User: How does a binder grip a site made of greasy side chains, loop backbone that needs hydrogen bond partners, and a couple of positive charges? The target is a START domain-containing protein from Flammeovirga.

Target: MSTHTIVENWRHLGMHTISSKINANLEINENAQNHLKTFKASTTFPIGLPRVAFVLEDIASRKKWINRINEHYSFNVDKEALSFKSYEHYKMMWPIQDREYVLQSQWEVLDKKYLPTVTFSTKSIQSPQFPLRNDRVRGELYLLQYTLVQVTPNKTNITVEIQVDPKGKMPKLFVNMIQRNWPINTLKSIYLLASEDGEIHRGLIDKMR

Starting minibinder: SLPEGRRQFSELSSEKAADIRELIRMLMGTDDPPEREALIALLREAHAIARGSDSPEDRRIAALLAPVLDALN

In silico complex, binder last:
Amino acid sequence: MSTHTIVENWRHLGMHTISSKINANLEINENAQNHLKTFKASTTFPIGLPRVAFVLEDIASRKKWINRINEHYSFNVDKEALSFKSYEHYKMMWPIQDREYVLQSQWEVLDKKYLPTVTFSTKSIQSPQFPLRNDRVRGELYLLQYTLVQVTPNKTNITVEIQVDPKGKMPKLFVNMIQRNWPINTLKSIYLLASEDGEIHRGLIDKMR
Amino acid sequence: SLPEGRRQFSELSSEKAADIRELIRMLMGTDDPPEREALIALLREAHAIARGSDSPEDRRIAALLAPVLDALN
């Protein structure tokens, strides 16, 4: 943190239960310049980082914890850079119009030495492969970032940060409710899926060595 | 009542009706005032759209939504 801590104030929204012995802190920050709200939640899972990372990226796992995803296509996959692009279509409940996103996702290794730390960041991009459609609204994801810190080989601190504008006509109270609830619900789902025995993210681990 | 209103929507088989039943269920199950207000706002939006529609299904939906919204006042 800068010693000029005129960092925008993160306001505490409470502690929320992820499971019987795991709680998450939820915070909000509103950027004074652009008035966008950013939501952040953090917690520690008794689960190794490679397993958590796999669940975050794996499309089959994501379909289980992203309950509205209707279509997902990955493209421009670069296994060396640990990046890819995607198209996602979200089925909404009437009368809300469906949402779609064209996204760029990227893993980055921030620290290998003291506390191994990686980020998984996703942002909206433009792509001629996916022109606008009349039957859905194209949202703008400014940032979805997971920060994973290996506390021990079997314990991971995870922070999710999201700033999104779903665009279109949607009641403001409904947007606020979804955005406030999304980080905690997402952490709950990741915890449940990552707690099951399963694959790990081998490509990421190879980069962390 | 919200339970009675939700049951009346179960007589319709459309995706719109299924979505409205789910919205009512969520409203009945919430203790969170901001969530309650958000769900009510969404039901009011649905009613306004359905009432303005020429579709027989939408008119039926609007008619079924009116007493649900009255029960929320």

Reply: It has to cover nonpolar surface without stranding polar groups away from water. At the start, binder helix 2 lies against the target's Met93 and Trp94, while helix 3 stretches from that loop to the target helix bearing Phe174, Met177 and Arg180. Residues numbered up to 73 here are the binder's, and higher ones the target's. All structures and effects on binding are computed, not measured.

User: Tell me what Ala38Val with Leu42Val does to affinity for the target.

Reply: Lowers it, by prediction, so the starting design remains the incumbent, the best so far. On helix 3, Val38 meets the same target residues as alanine: Leu173, Phe174 and Met177. Val42 keeps Phe174 but loses leucine's reach to Pro95, Ile96 and Pro171. This variant cannot show which mutation is responsible.

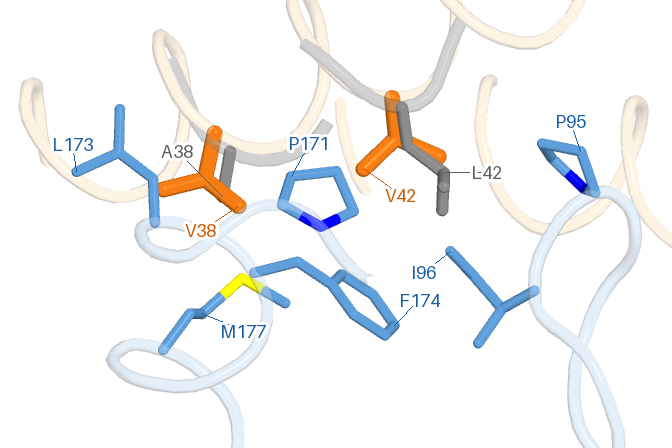
Leu42Val and Ala38Val, old side chains gray and new ones orange, with target residues including Pro95, Phe174 and Met177 in blue. Each close-up shows one of several predicted models, with close polar atoms joined by dashes; the text counts only contacts that most of the models share.

User: Briefly: Leu23Val plus Leu42Asp, and binding?

Reply: Impairs it severely, as modelled. The incumbent's Leu23, on helix 2, rests on target Met93, and Leu42 sits among nonpolar side chains. The variant has no reliable placement, but burying aspartate's charge there is a plausible cost.

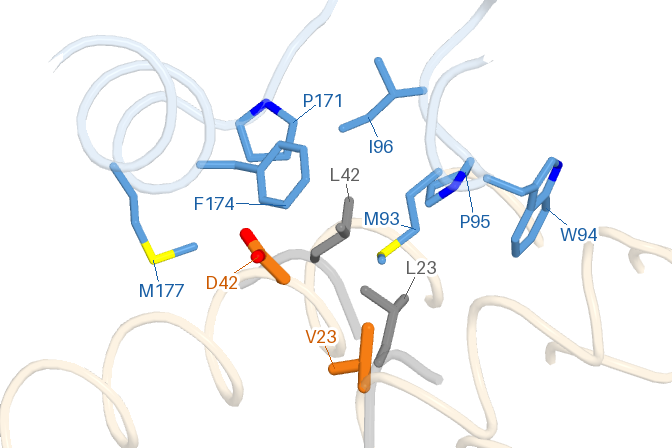
Leu42Asp and Leu23Val with target Met93, Pro95, Ile96 and Phe174.

User: What's the effect of Ala46Tyr and Ile61Leu on binding?

Reply: Strongly negative, the prediction says. Ala46 on helix 3 lies against target Trp94 and Pro95, while Ile61 on helix 4 just grazes Trp94. Tyrosine may not fit where a methyl group does, though the variant's position is too uncertain to confirm that.

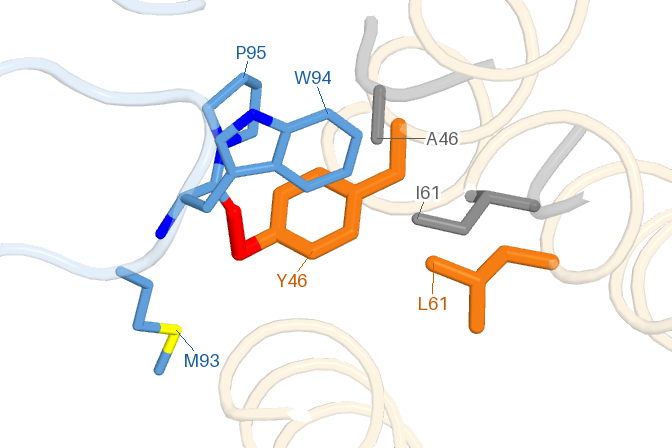
Ala46Tyr and Ile61Leu with target Met93, Trp94 and Pro95.

User: Is Leu23Tyr with Pro34Glu harmful or helpful to the complex?

Reply: Predicted to be helpful, and this variant becomes the incumbent. Where leucine touches only target Met93, Tyr23 lies against Met93 and Trp94 and hydrogen bonds to the backbone of both. Position 34, on helix 3, only brushes Arg180 either way. An aromatic ring with a polar tip seems suited to this loop, but neither mutation is tested alone.

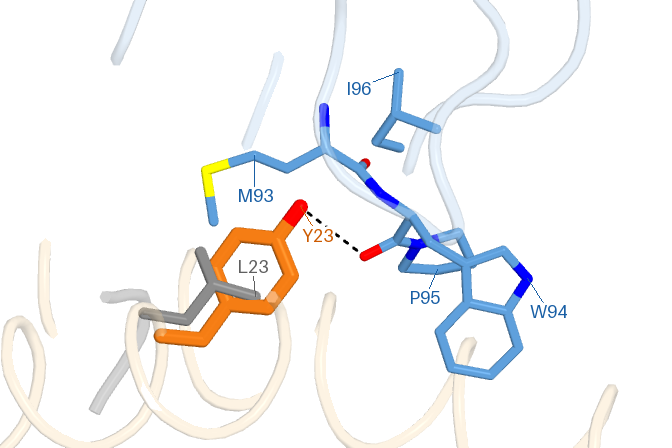
Leu23Tyr with the target loop from Met93 to Ile96.

User: Tell me what Asp19Leu with Tyr23Leu does to affinity.

Reply: Lowers predicted affinity sharply. In the incumbent, both helix 2 residues hydrogen bond to the target loop's backbone, which leucine side chains cannot do. That may explain the drop, although there is no dependable structure of the variant complex to check.

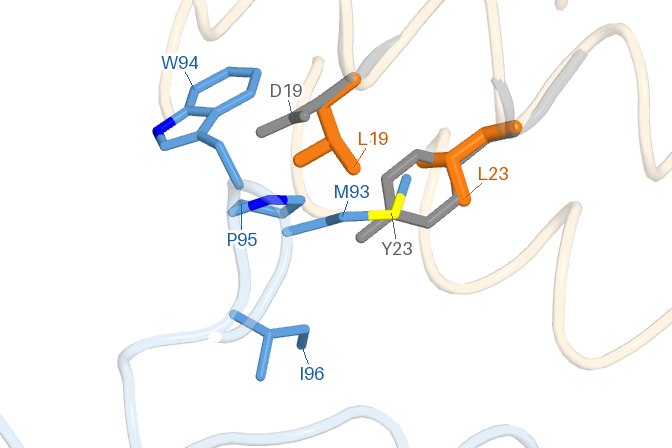
Tyr23Leu and Asp19Leu, with the variant overlaid on the earlier design's pose, beside target Met93 and Trp94.

User: Briefly: Ile61Met and binding?

Reply: No real effect is predicted, so Ile61 stays. Both side chains touch target Trp94, suggesting that either nonpolar shape serves.

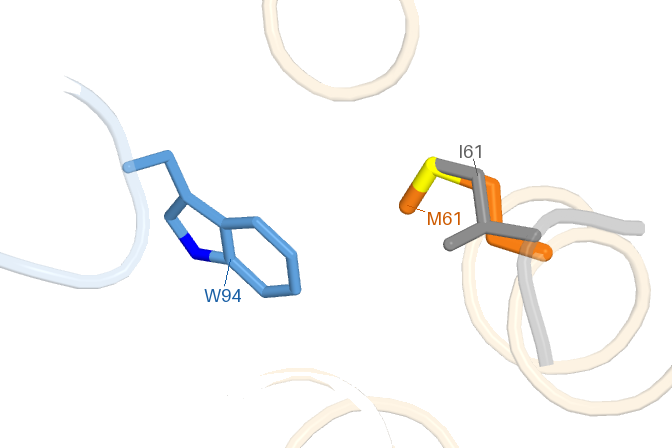
Ile61Met with target Trp94.

User: What's the effect of Leu42Val alone on binding?

Reply: Positive, as computed, making this the new incumbent. Valine keeps target Pro95 and Phe174 and gives up Ile96 and Pro171, while binder Tyr23 now reaches Phe174. Perhaps the smaller residue makes room for that ring. The earlier variant with Val42 lacks Tyr23 and Glu34 and carries Val38, so the mutation's company appears to matter.

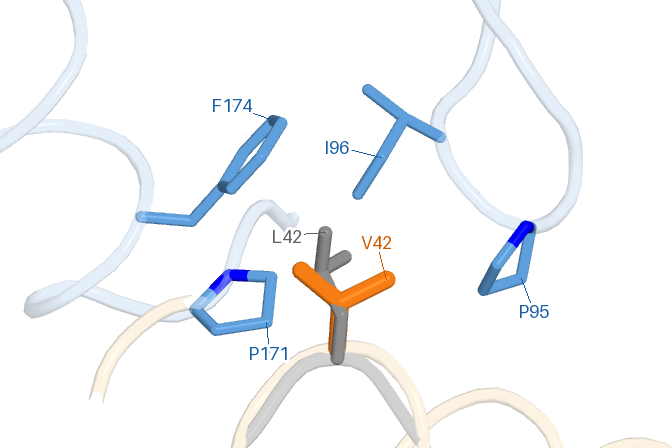
Leu42Val with target Pro95, Ile96, Pro171 and Phe174.

User: Is Ile20Phe harmful or helpful to the complex?

Reply: Harmful, by prediction. This helix 2 position still touches target Trp94, but other contacts go: binder Tyr23 with Phe174, Glu45 with Pro95, and Ile61 with Trp94. The bulkier ring may nudge the binder out of place.

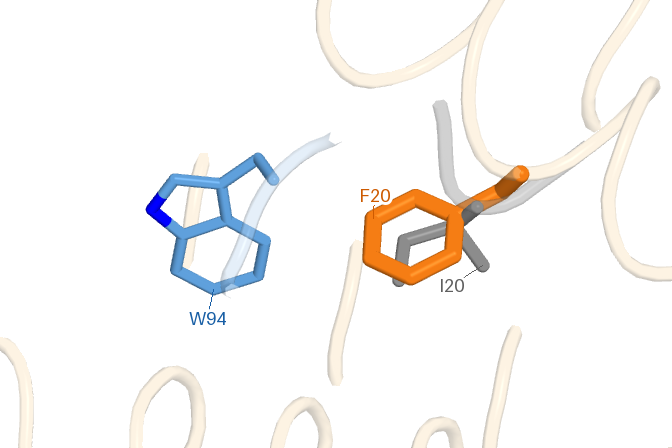
Ile20Phe with target Trp94.

User: Tell me what Tyr23Trp with Glu45Phe does to affinity.

Reply: Raises it, as modelled, and both mutations join the incumbent. Trp23 keeps the hydrogen bond to target Trp94's backbone but loses the one to Met93's. It still covers Met93 and Phe174, and leans on Ile96 in place of Trp94. On helix 3, Phe45 retains glutamate's contacts with Pro95 and Pro171 and adds Ile96 and Lys169, while binder Ala41 gains Pro171. Broader nonpolar coverage is the likely benefit, though the credit cannot be divided.

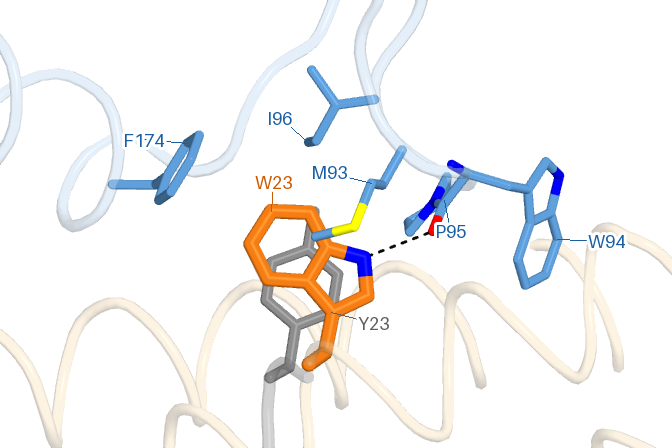
Tyr23Trp with target Met93, Trp94, Ile96 and Phe174.

User: Briefly: Val42Ile and binding?

Reply: Essentially no predicted effect, so Val42 stays. Isoleucine adds target Ile96 and Pro171 to valine's contacts, but binder Trp23 loses Ile96. The gain and loss may cancel.

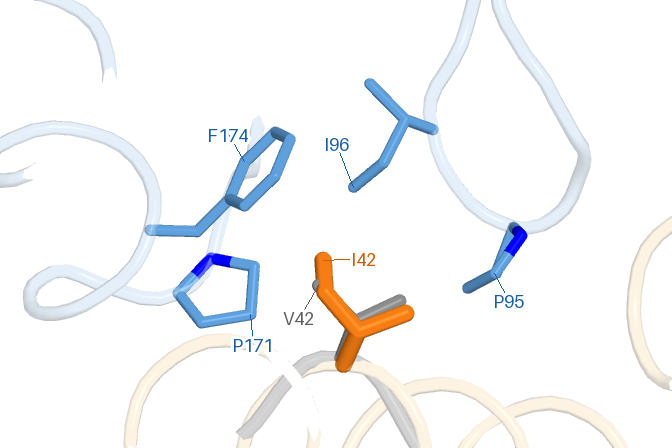
Val42Ile with target Pro95, Ile96, Pro171 and Phe174.

User: What's the effect of Trp23Thr and Ala38Gly on binding, in short?

Reply: Negative, in the prediction. Thr23 only skims target Met93, giving up Ile96, Phe174 and the backbone hydrogen bond. Gly38 scarcely reaches Leu173, Phe174 and Met177, where alanine sits snugly, and binder Val42 shifts from Pro95 to Ile96. Both mutations remove nonpolar surface, so either could contribute.

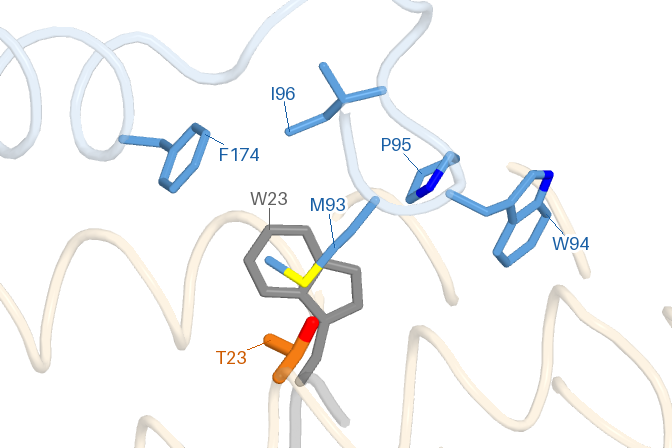
Trp23Thr with target Met93, Trp94, Ile96 and Phe174.

User: Is Trp23Leu with Val42Gln harmful or helpful to the complex?

Reply: Expected to be harmful. Leu23 keeps target Met93 and Phe174 but loses Ile96 and the hydrogen bond. Gln42 trades Pro95 for Ile96 and stays against Phe174. Nearby contacts shuffle too, with binder Phe45 losing Ile96 and Leu39 gaining Met177. The missing bond and a polar amide in greasy surroundings are both possible causes.

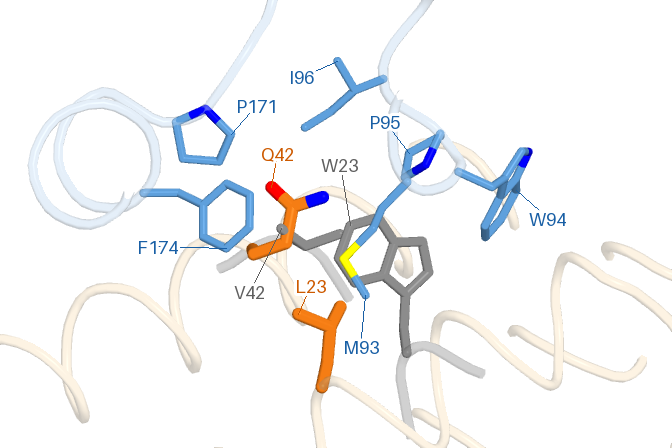
Trp23Leu and Val42Gln with target Met93, Pro95, Ile96 and Phe174.

User: Tell me what Asp19Leu with Trp23Met does to affinity.

Reply: Lowers it greatly, by computation. Leu19 touches only target Met93, and Met23 makes no consistent contact, so both hydrogen bonds to Trp94's backbone vanish. Binder Glu22, Ala38 and Val42 also lose contacts, though Ala50 gains Trp94. Greasy side chains alone seem a poor match for this stretch of loop.

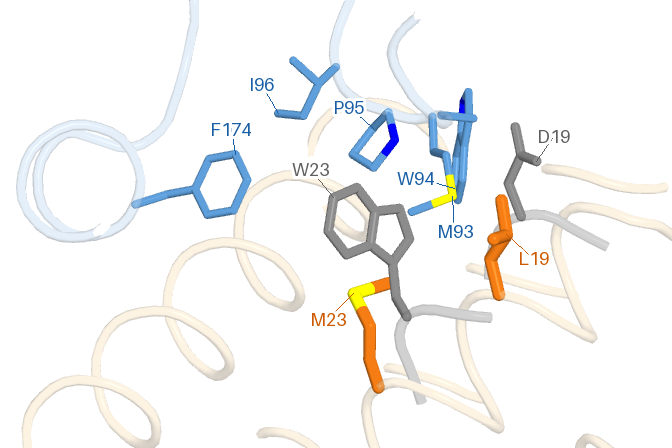
Trp23Met and Asp19Leu with target Met93, Trp94, Ile96 and Phe174.

User: Briefly: Asp19Ser and binding?

Reply: No appreciable effect is predicted, and Asp19 stays. Serine likewise touches target Met93 and Trp94 and hydrogen bonds to Trp94's backbone, while binder Trp23 picks up Pro95. This suggests that the bond matters more than aspartate's charge.

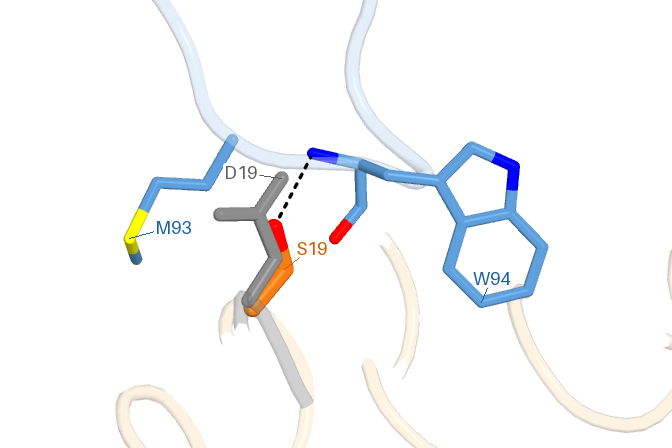
Asp19Ser with target Met93 and Trp94.

User: What's the effect of Glu34Phe and Ile61Leu on binding?

Reply: Roughly neutral, as modelled, so the incumbent stands. There Glu34 forms a salt bridge with target Arg180, whereas Phe34 lies against Asn176, Met177 and Arg180, possibly an even trade. Leu61 touches Trp94 as isoleucine does.

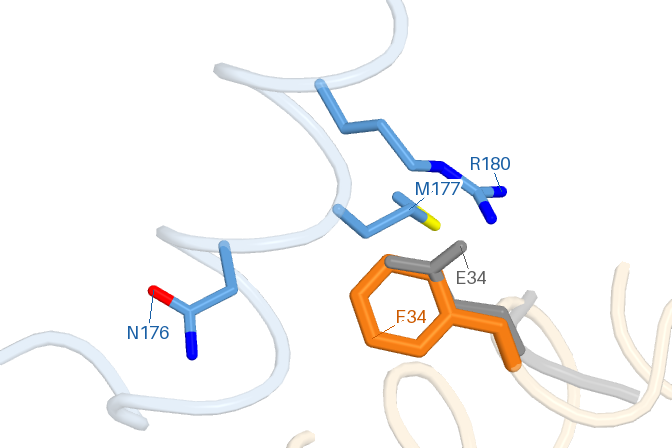
Glu34Phe with target Asn176, Met177 and Arg180.

User: Which design comes out best overall?

Reply: The one carrying Leu23Trp, Pro34Glu, Leu42Val and Glu45Phe relative to the start. It is predicted to bind far better than the starting design, and its interface is modelled with confidence.

Final sequence: SLPEGRRQFSELSSEKAADIREWIRMLMGTDDPEEREALIAVLRFAHAIARGSDSPEDRRIAALLAPVLDALN

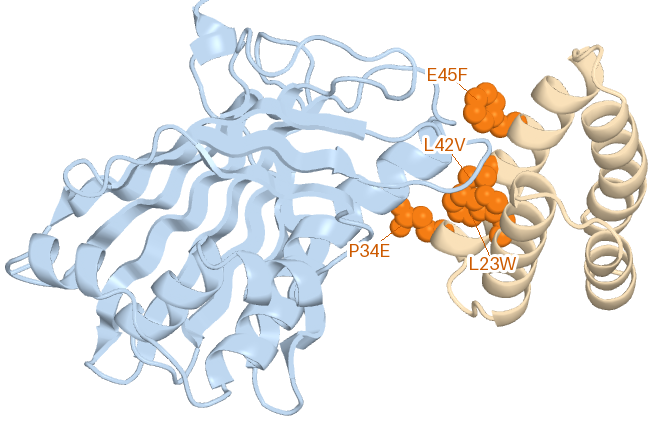
The whole final complex, target pale blue and binder pale orange, with side chains that differ from the start as orange spheres.

User: What does this target want from a binder?

Reply: The predictions favor covering the target's Met93 to Ile96 loop and Phe174 while hydrogen bonding to Trp94's backbone. On the binder, that means a small polar residue at 19, aspartate or serine, and an aromatic hydrogen bond donor at 23, tryptophan or tyrosine. Alongside that ring they favor valine or isoleucine at 42. The best design also has phenylalanine at 45 across target Pro95 and Pro171, and keeps Lys16, Ile20, Ala46 and Ile49 around target Trp94. Binder positions 34 and 61 appear more tolerant.

They disfavor phenylalanine at 20. With less certainty, because those mutations come in pairs, they also disfavor leucine at 19, nonaromatic residues at 23, aspartate or glutamine at 42, tyrosine at 46, and valine or glycine in place of Ala38.